Biochemist: The design is an antibody Fv against a Pseudomonas tail fiber protein, possibly a single domain of it.

Target: MSQLVDALGHILTTGDVSIRLTTVYTDALPCNGATYNSAEYPALAAKLNSGDKFTVPNIRSNTSNISYYIKT

Starting design: VH: QVQLVQSGAEVKKPGASVKVSCKASGYTISSHFLNWVRQAPGQGLEWMGWIYPGLGIFNYAQKVQGRVTMTADTSTSTAYMDLRSLRSDDTAVYYCARLPQKSADDGEDDDAVWGQGTTVTVSS VL: DIVMTQTPLSLSVTPGQPASISCKSSQSLLDSNGNNYLYWYLQKPGQPPQLLIYEGSNRFSGVPDRFSGSGSGTDFTLKISRVEAEDVGIYYCMQDMQSQITFGQGTKVEIK

This is the structural model for those sequences.
């Protein structure tokens, strides 16, 4: 089991937004409105057509311990 | 200077569809939410949904779920709201808007901008 | 959906007097970081809505300091310390806490 997939078995690719248990992931950023240097996540920055920095969307879950994440 | 400029007024019969455009300037639409809000004559504001074009995600109000499609063409910086199976109670002014977004880093909102509105009249 | 209830629905004010509008939400709008997802708008006659207050209490750029927002969680208040003729219109609260954005019914403010 080496690739993350959604609940339907789809392989997640850069920019895919998914709902997950709230914790730290190496393959995704929380959708909490934070700003990053584009150089740290160049594929995601390109998807957002961003300059030197990009800001992830702020999307809130209705369920505690569940959060939205964006695949890097 | 962030601006949202909408298409002109529409008169439709019940059962028809309407597609309202919203041309954005002064920012990159692919990296921001764009909301649609309508207002029937003499009534309050009713949120219809948002899109986030660069990520291909959207969220519709439950009242219009199944009848609305919101899209964007990032190459022309233009968003669209398509409302189908029109009824007389869909008569309203339709707005596109950038609503405030809470930033995790500093809490600062970018611009809060509304289009000028598009009057859609549905009558037999 | 979070229901937003405004009171009063209509308010007639003598120029120069204060006005106060209440907005109550059916669920808390306060996040774990202490931020409220509550916004106040003014719609002047014939215009699109304009933002006055974001996140419960912050005045948006260019909004006069006679406007102030207060409250937290489920109970919020917009105050106008001295109502002027240009403040006439309909005031709406809005929540952006959950997936379905909702507005209050509106409060019409008139000069008497």

How does it sit?

Structural biologist: Every structure and effect here comes from computational prediction of the interface, not from measurement. Numbering is sequential along each chain; HC and LC mark the antibody's heavy and light chains, and unmarked residues are the target's.

HC Phe33, HC Tyr52 and HC Leu55 gather around Pro57. The third HC loop lies along Asn32 to Thr35 and Asn58, while the LC meets Arg60 and Asn62.

Biochemist: Take HC histidine 32 to tyrosine with LC serine 99 to threonine. The histidine has no steady contact, and the serine grazes Asn62. Does the target get a stronger partner?

Structural biologist: No, a far weaker one is predicted, with no reliable pose. Both side chains grow and might crowd their loops, but the old contacts don't explain it.

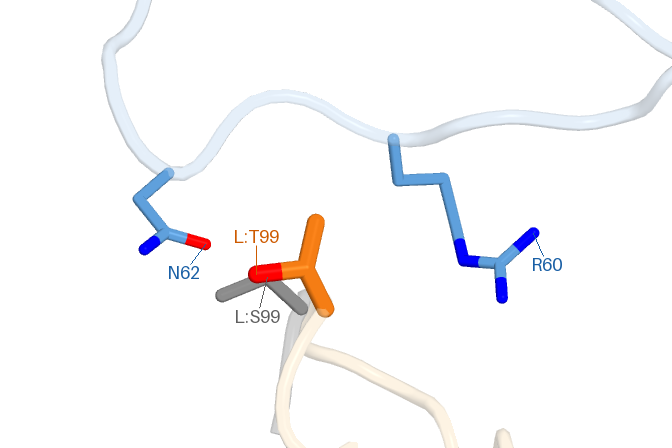
LC serine 99 to threonine near Arg60 and Asn62, with the old side chain gray, the new one orange and target residues blue. In every panel, a dashed line is a polar contact in that particular model; the text follows the consensus of the predictions, so the two can differ.

Biochemist: Verdict on HC serine 31 to asparagine with HC alanine 104 to serine? The serine rests on Leu48; the alanine touches Asn32 and Ala34 and bonds backbone to backbone with Gly33.

Structural biologist: Neutral, as modelled. Both new residues only brush the target. LC Ser99 gains hydrogen bonds to Asn62, which may offset the lost Gly33 bond.

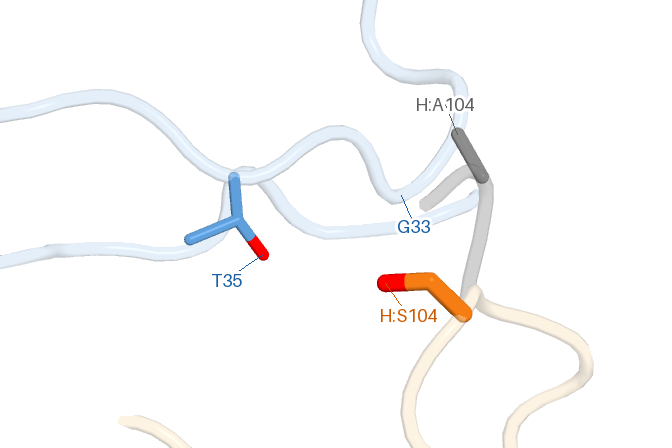
HC alanine 104 to serine, with Gly33 and Thr35.

Biochemist: Is HC serine 31 to aspartate with HC leucine 55 to asparagine a gain-of-binding variant? Both touch Leu48, and the leucine also meets Gly15, Pro57 and Ile70.

Structural biologist: No, predicted binding falls sharply, and no dependable pose emerges. A charge and an amide probably suit this greasy patch poorly.

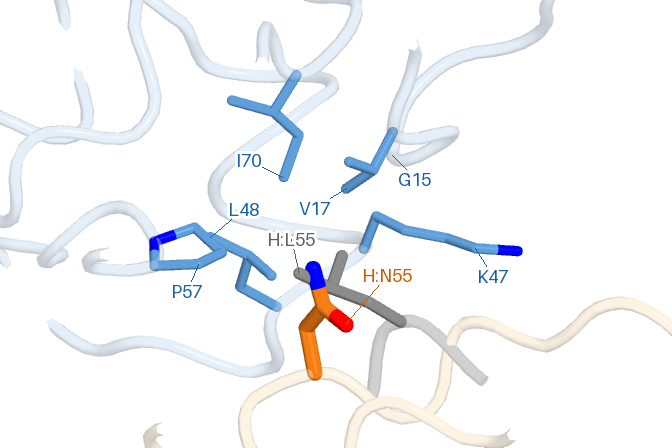
HC leucine 55 to asparagine among Gly15, Leu48, Pro57 and Ile70.

Biochemist: HC phenylalanine 33 to leucine and HC alanine 104 to threonine replace contacts with Pro57 and with Asn32 to Ala34. A stronger partner?

Structural biologist: No, a weaker one in the prediction. The pose shifts, HC Leu33 only skims Pro57 and Asn58, HC Thr104 holds nothing steadily, and LC Asp96 loses its salt bridge to Arg60. A flat ring may cover proline better, or threonine's branch may fit badly.

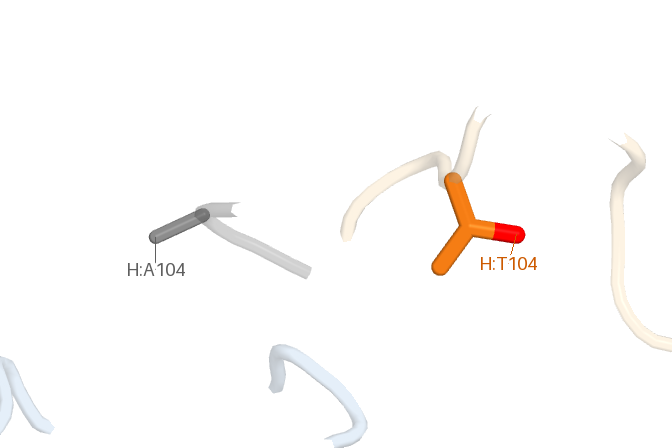
HC alanine 104 to threonine, with no target residue close enough to draw.

Biochemist: What about HC leucine 55 to arginine, at the Leu48 patch, with LC tyrosine 37 to leucine, where the ring lies against Arg60?

Structural biologist: Strongly detrimental by prediction, with no trustworthy pose. Burying a charge among nonpolar residues is likely costly, and leucine lacks an aromatic face for Arg60.

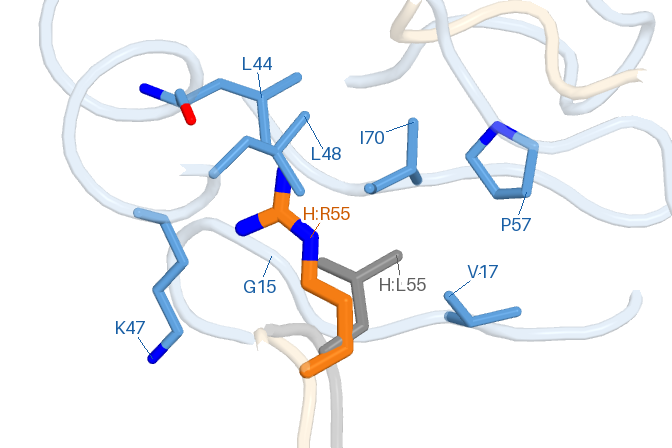
HC leucine 55 to arginine, with Gly15, Leu48, Pro57 and Ile70.

Biochemist: Does HC aspartate 105 to serine with LC glutamine 98 to phenylalanine gain binding? The aspartate touches Ala34 and bonds to the Thr35 backbone; the glutamine rests on Asn62.

Structural biologist: Yes, it gains predicted binding and becomes the best design so far. HC Ser105 makes only light contact, but LC Phe98 covers Ser61 and Asn62. HC Phe33 and LC Ser99 reach Ile59, and the latter bonds to the Arg60 backbone. The ring may seat the loop better, though removing the charge could also help.

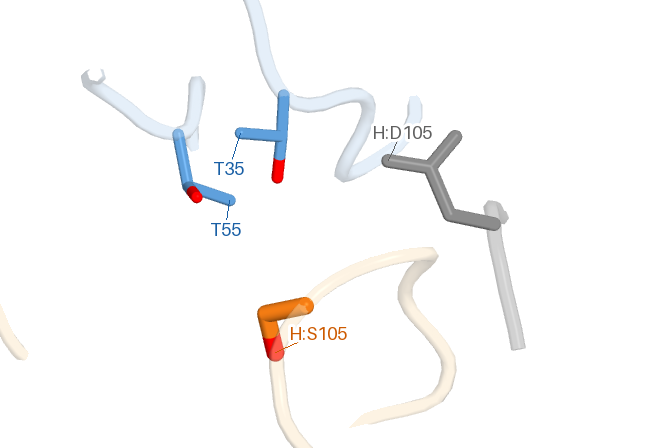
HC aspartate 105 to serine beside Thr35 and Thr55.

Biochemist: With both carried forward, do HC glycine 54 to aspartate and LC phenylalanine 98 to leucine make a stronger partner? The glycine grazes Lys47, and the ring covers Ser61 and Asn62.

Structural biologist: No, a much weaker one is expected, and the pose is uncertain. Aspartate may not fit the glycine's space despite the nearby lysine, and leucine gives up the flat ring.

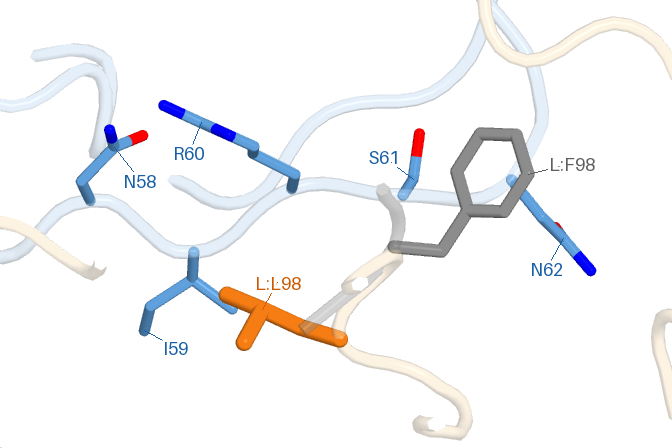
LC phenylalanine 98 to leucine beside Arg60, Ser61 and Asn62.

Biochemist: Your verdict on HC leucine 55 to methionine, in the nonpolar patch, with LC aspartate 96 to isoleucine? The aspartate holds Arg60 by a salt bridge and a backbone hydrogen bond.

Structural biologist: Very detrimental in the model, which settles on no pose. Methionine stays nonpolar, so I suspect the missing charge, but the pair can't be separated.

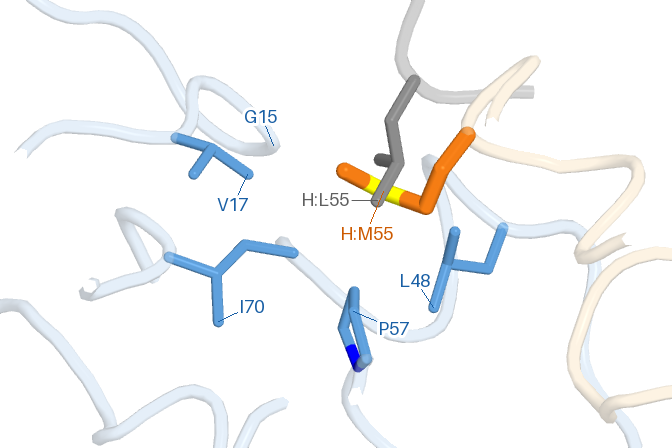
HC leucine 55 to methionine among Gly15, Leu48, Pro57 and Ile70.

Biochemist: Would LC tyrosine 37 to phenylalanine with LC phenylalanine 98 to threonine gain binding? These rings cover Arg60 to Asn62.

Structural biologist: No, it is predicted to lose a great deal, without a credible pose. Threonine offers much less surface than a ring, and the tyrosine hydroxyl may matter too.

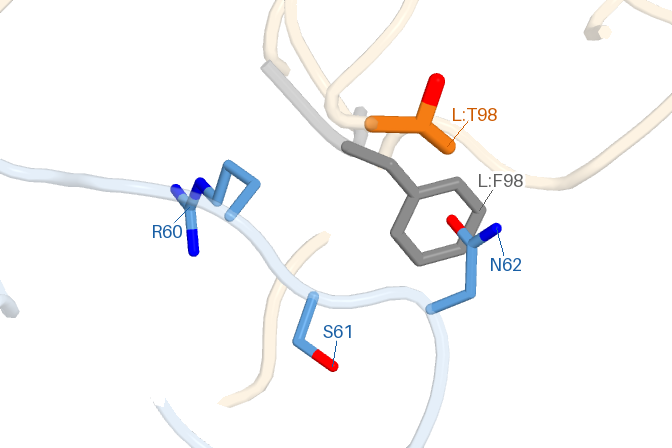
LC phenylalanine 98 to threonine, with Arg60, Ser61 and Asn62.

Biochemist: Consider LC methionine 97 to leucine with LC phenylalanine 98 to histidine. The methionine's backbone bonds to Arg60, next to the ring on Ser61 and Asn62. A stronger partner?

Structural biologist: No, a far weaker one, as computed. LC His98 keeps those contacts and adds a bond to the Ser61 backbone, but LC Leu97 hardly reaches Arg60, and LC Ser99 leaves Ile59. The new bond apparently can't repay a loosened loop.

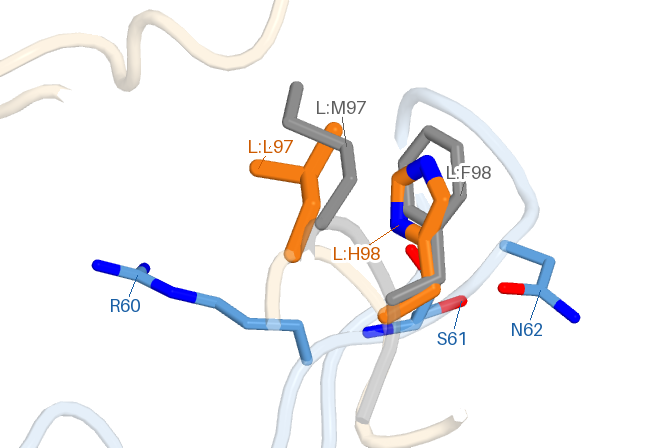
LC phenylalanine 98 to histidine and LC methionine 97 to leucine, with Arg60, Ser61 and Asn62.

Biochemist: How do you judge HC serine 31 to arginine with HC lysine 102 to glutamate? The serine now just brushes Leu48, and the lysine's backbone bonds to Asn58.

Structural biologist: Neutral in the prediction, so neither is kept. HC Arg31 lies on Leu48 and bonds to the Asn49 backbone, while HC Glu102 has no lasting contact. Gain and loss may cancel.

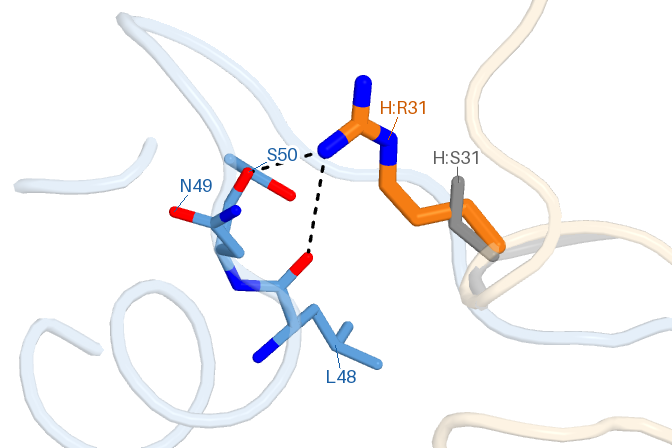
HC serine 31 to arginine near Leu48, Asn49 and Ser50.

Biochemist: Is HC glycine 54 to leucine, near Lys47, with LC phenylalanine 98 to leucine, on Ser61 and Asn62, a gain of binding?

Structural biologist: No, a large predicted loss. HC Leu54 reaches Leu48, but LC Leu98 keeps only Asn62, and HC Phe33 and LC Ser99 both lose Ile59. Both designs with LC Leu98 fare badly, which casts suspicion on it, though both also enlarge HC Gly54.

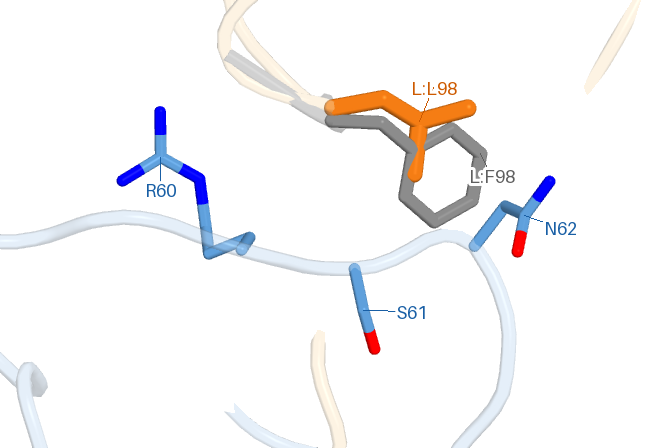
LC phenylalanine 98 to leucine, with Arg60, Ser61 and Asn62.

Biochemist: LC tyrosine 37 to arginine and LC methionine 97 to phenylalanine both replace contacts with Arg60. Is that partner stronger?

Structural biologist: No, far weaker by prediction, with no convincing pose. The new arginine probably repels Arg60, and a rigid ring could distort the backbone that bonds to it.

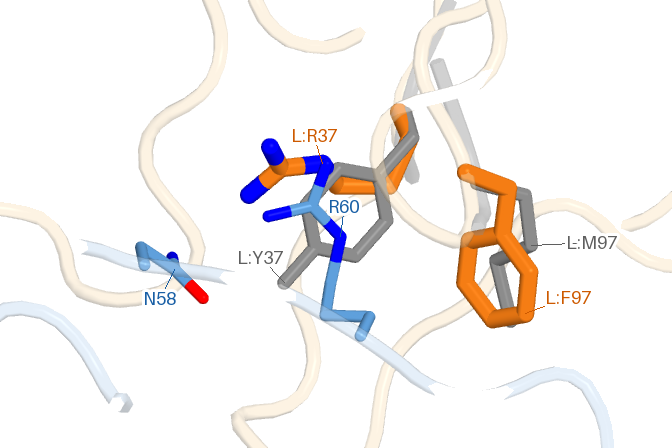
LC tyrosine 37 to arginine and LC methionine 97 to phenylalanine near Asn58 and Arg60.

Biochemist: Verdict on LC aspartate 96 to lysine with LC serine 99 to tyrosine? Both hydrogen-bond to Arg60, the aspartate also pairs with its charge, and the serine touches Ile59.

Structural biologist: Severely detrimental, as modelled, leaving the pose unresolved. Lysine likely turns attraction into repulsion, and tyrosine may be too bulky for the serine's place.

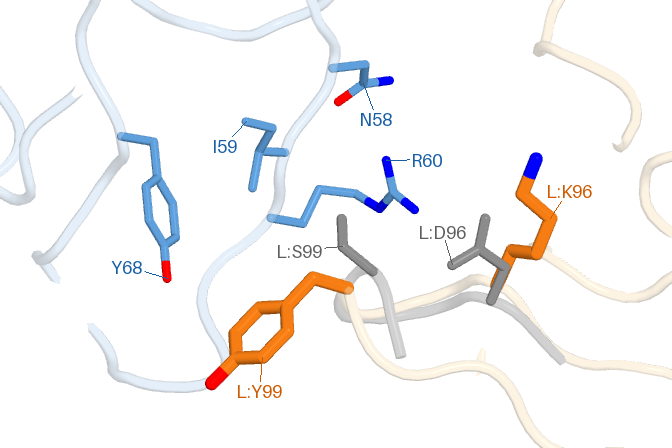
LC serine 99 to tyrosine and LC aspartate 96 to lysine, with Asn58, Ile59, Arg60 and Tyr68.

Biochemist: Should HC serine 31 to asparagine with HC glycine 54 to alanine count as gaining binding? The old residues lightly touch Leu48 and Lys47, respectively.

Structural biologist: Yes, it gains in the prediction and is now the best design so far. HC Asn31 bonds to the Leu48 backbone, HC Ala54 brushes Lys47 and Leu48, and HC Gln101 gains a bond to the Asn58 backbone. The amide's reach and a small methyl may suit this helix. The asparagine appeared earlier in a neutral pair, so neither earns sole credit.

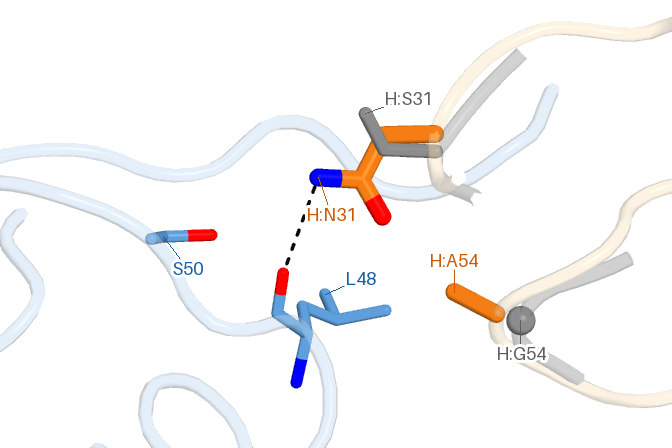
HC serine 31 to asparagine and HC glycine 54 to alanine, with Leu48 and Ser50.

Biochemist: On that design, do LC tyrosine 37 to aspartate and LC phenylalanine 98 to isoleucine give a stronger partner? The rings still lie along Arg60 to Asn62.

Structural biologist: No, a much weaker one is predicted. LC Asp37 forms a salt bridge with Arg60, but LC Ile98 touches only Asn62, and the third HC loop loses its bonds to Asn58 and from HC Ser103 to Gly33. An extra charge pair seemingly can't replace the rings.

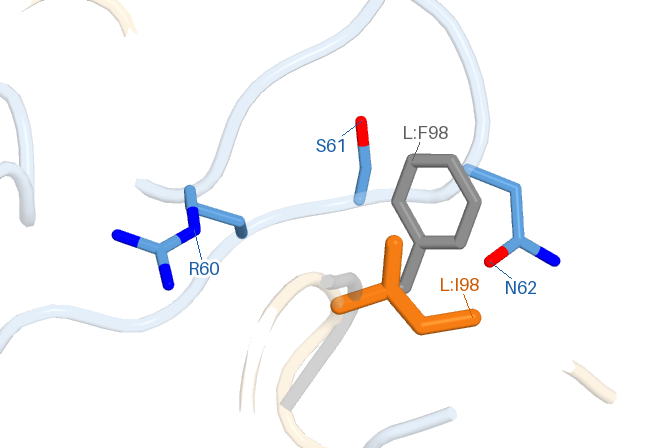
LC phenylalanine 98 to isoleucine beside Arg60, Ser61 and Asn62.

Biochemist: And the verdict on HC isoleucine 57 to valine, against Val17, with LC aspartate 96 to lysine, at the Arg60 salt bridge?

Structural biologist: Highly detrimental by computation, with no secure pose. Valine may shorten the reach to Val17, but the charge reversal, also present in an earlier poor design, is the likelier cause.

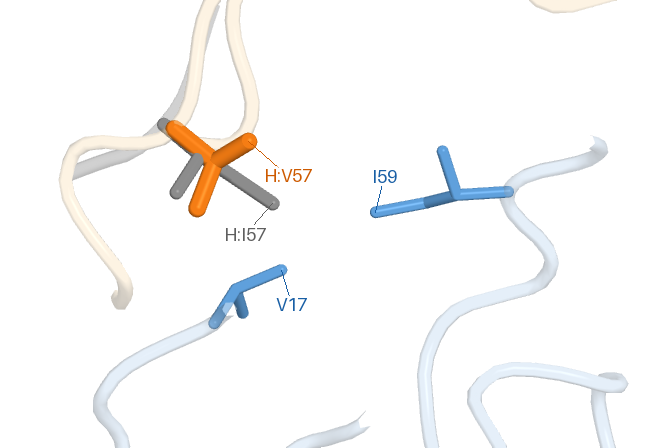
HC isoleucine 57 to valine, with Val17 and Ile59.

Biochemist: Which design is best overall?

Structural biologist: The one combining HC serine 31 to asparagine, HC glycine 54 to alanine, HC aspartate 105 to serine and LC glutamine 98 to phenylalanine. Its predicted binding is far better than the start's, with a confidently modelled interface.

Final design: VH: QVQLVQSGAEVKKPGASVKVSCKASGYTISNHFLNWVRQAPGQGLEWMGWIYPALGIFNYAQKVQGRVTMTADTSTSTAYMDLRSLRSDDTAVYYCARLPQKSASDGEDDDAVWGQGTTVTVSS VL: DIVMTQTPLSLSVTPGQPASISCKSSQSLLDSNGNNYLYWYLQKPGQPPQLLIYEGSNRFSGVPDRFSGSGSGTDFTLKISRVEAEDVGIYYCMQDMFSQITFGQGTKVEIK

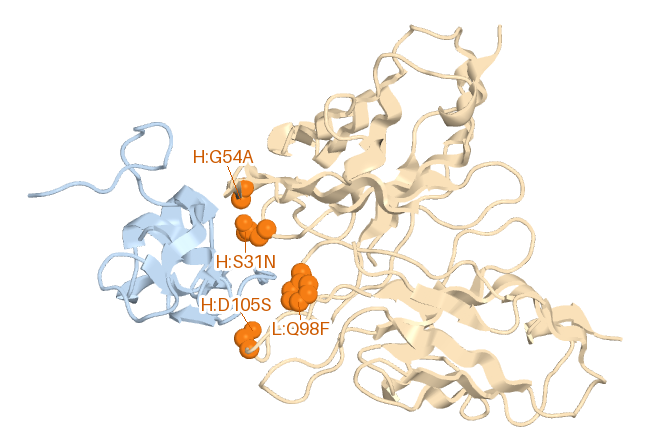
The whole final complex, target pale blue and binder pale orange, with side chains that differ from the start as orange spheres.

Biochemist: What does this target want from a binder?

Structural biologist: Substitutions came in pairs, so individual preferences are inferred. Around Arg60, the predictions favor an acid at LC 96, tyrosine at LC 37, methionine at LC 97 for its backbone bond, and a small serine at LC 99. Phenylalanine at LC 98 covers Ser61 and Asn62.

They also favor nonpolar packing: HC Leu55 against Leu48, Pro57 and Ile70, HC Ile57 on Val17, and the rings of HC Phe33, HC Trp50 and HC Tyr52 over Pro57 and Ile59. Hydrogen bonds complete the interface, from HC Asn31 to Leu48, HC Gln101 and HC Lys102 to Asn58, and small residues at HC 103 to 105 to Gly33 and Thr35.

They argue against positive charge facing Arg60, polar or charged residues at HC 55, anything larger than alanine at HC 54, and giving up the LC rings, even for a new hydrogen bond or salt bridge.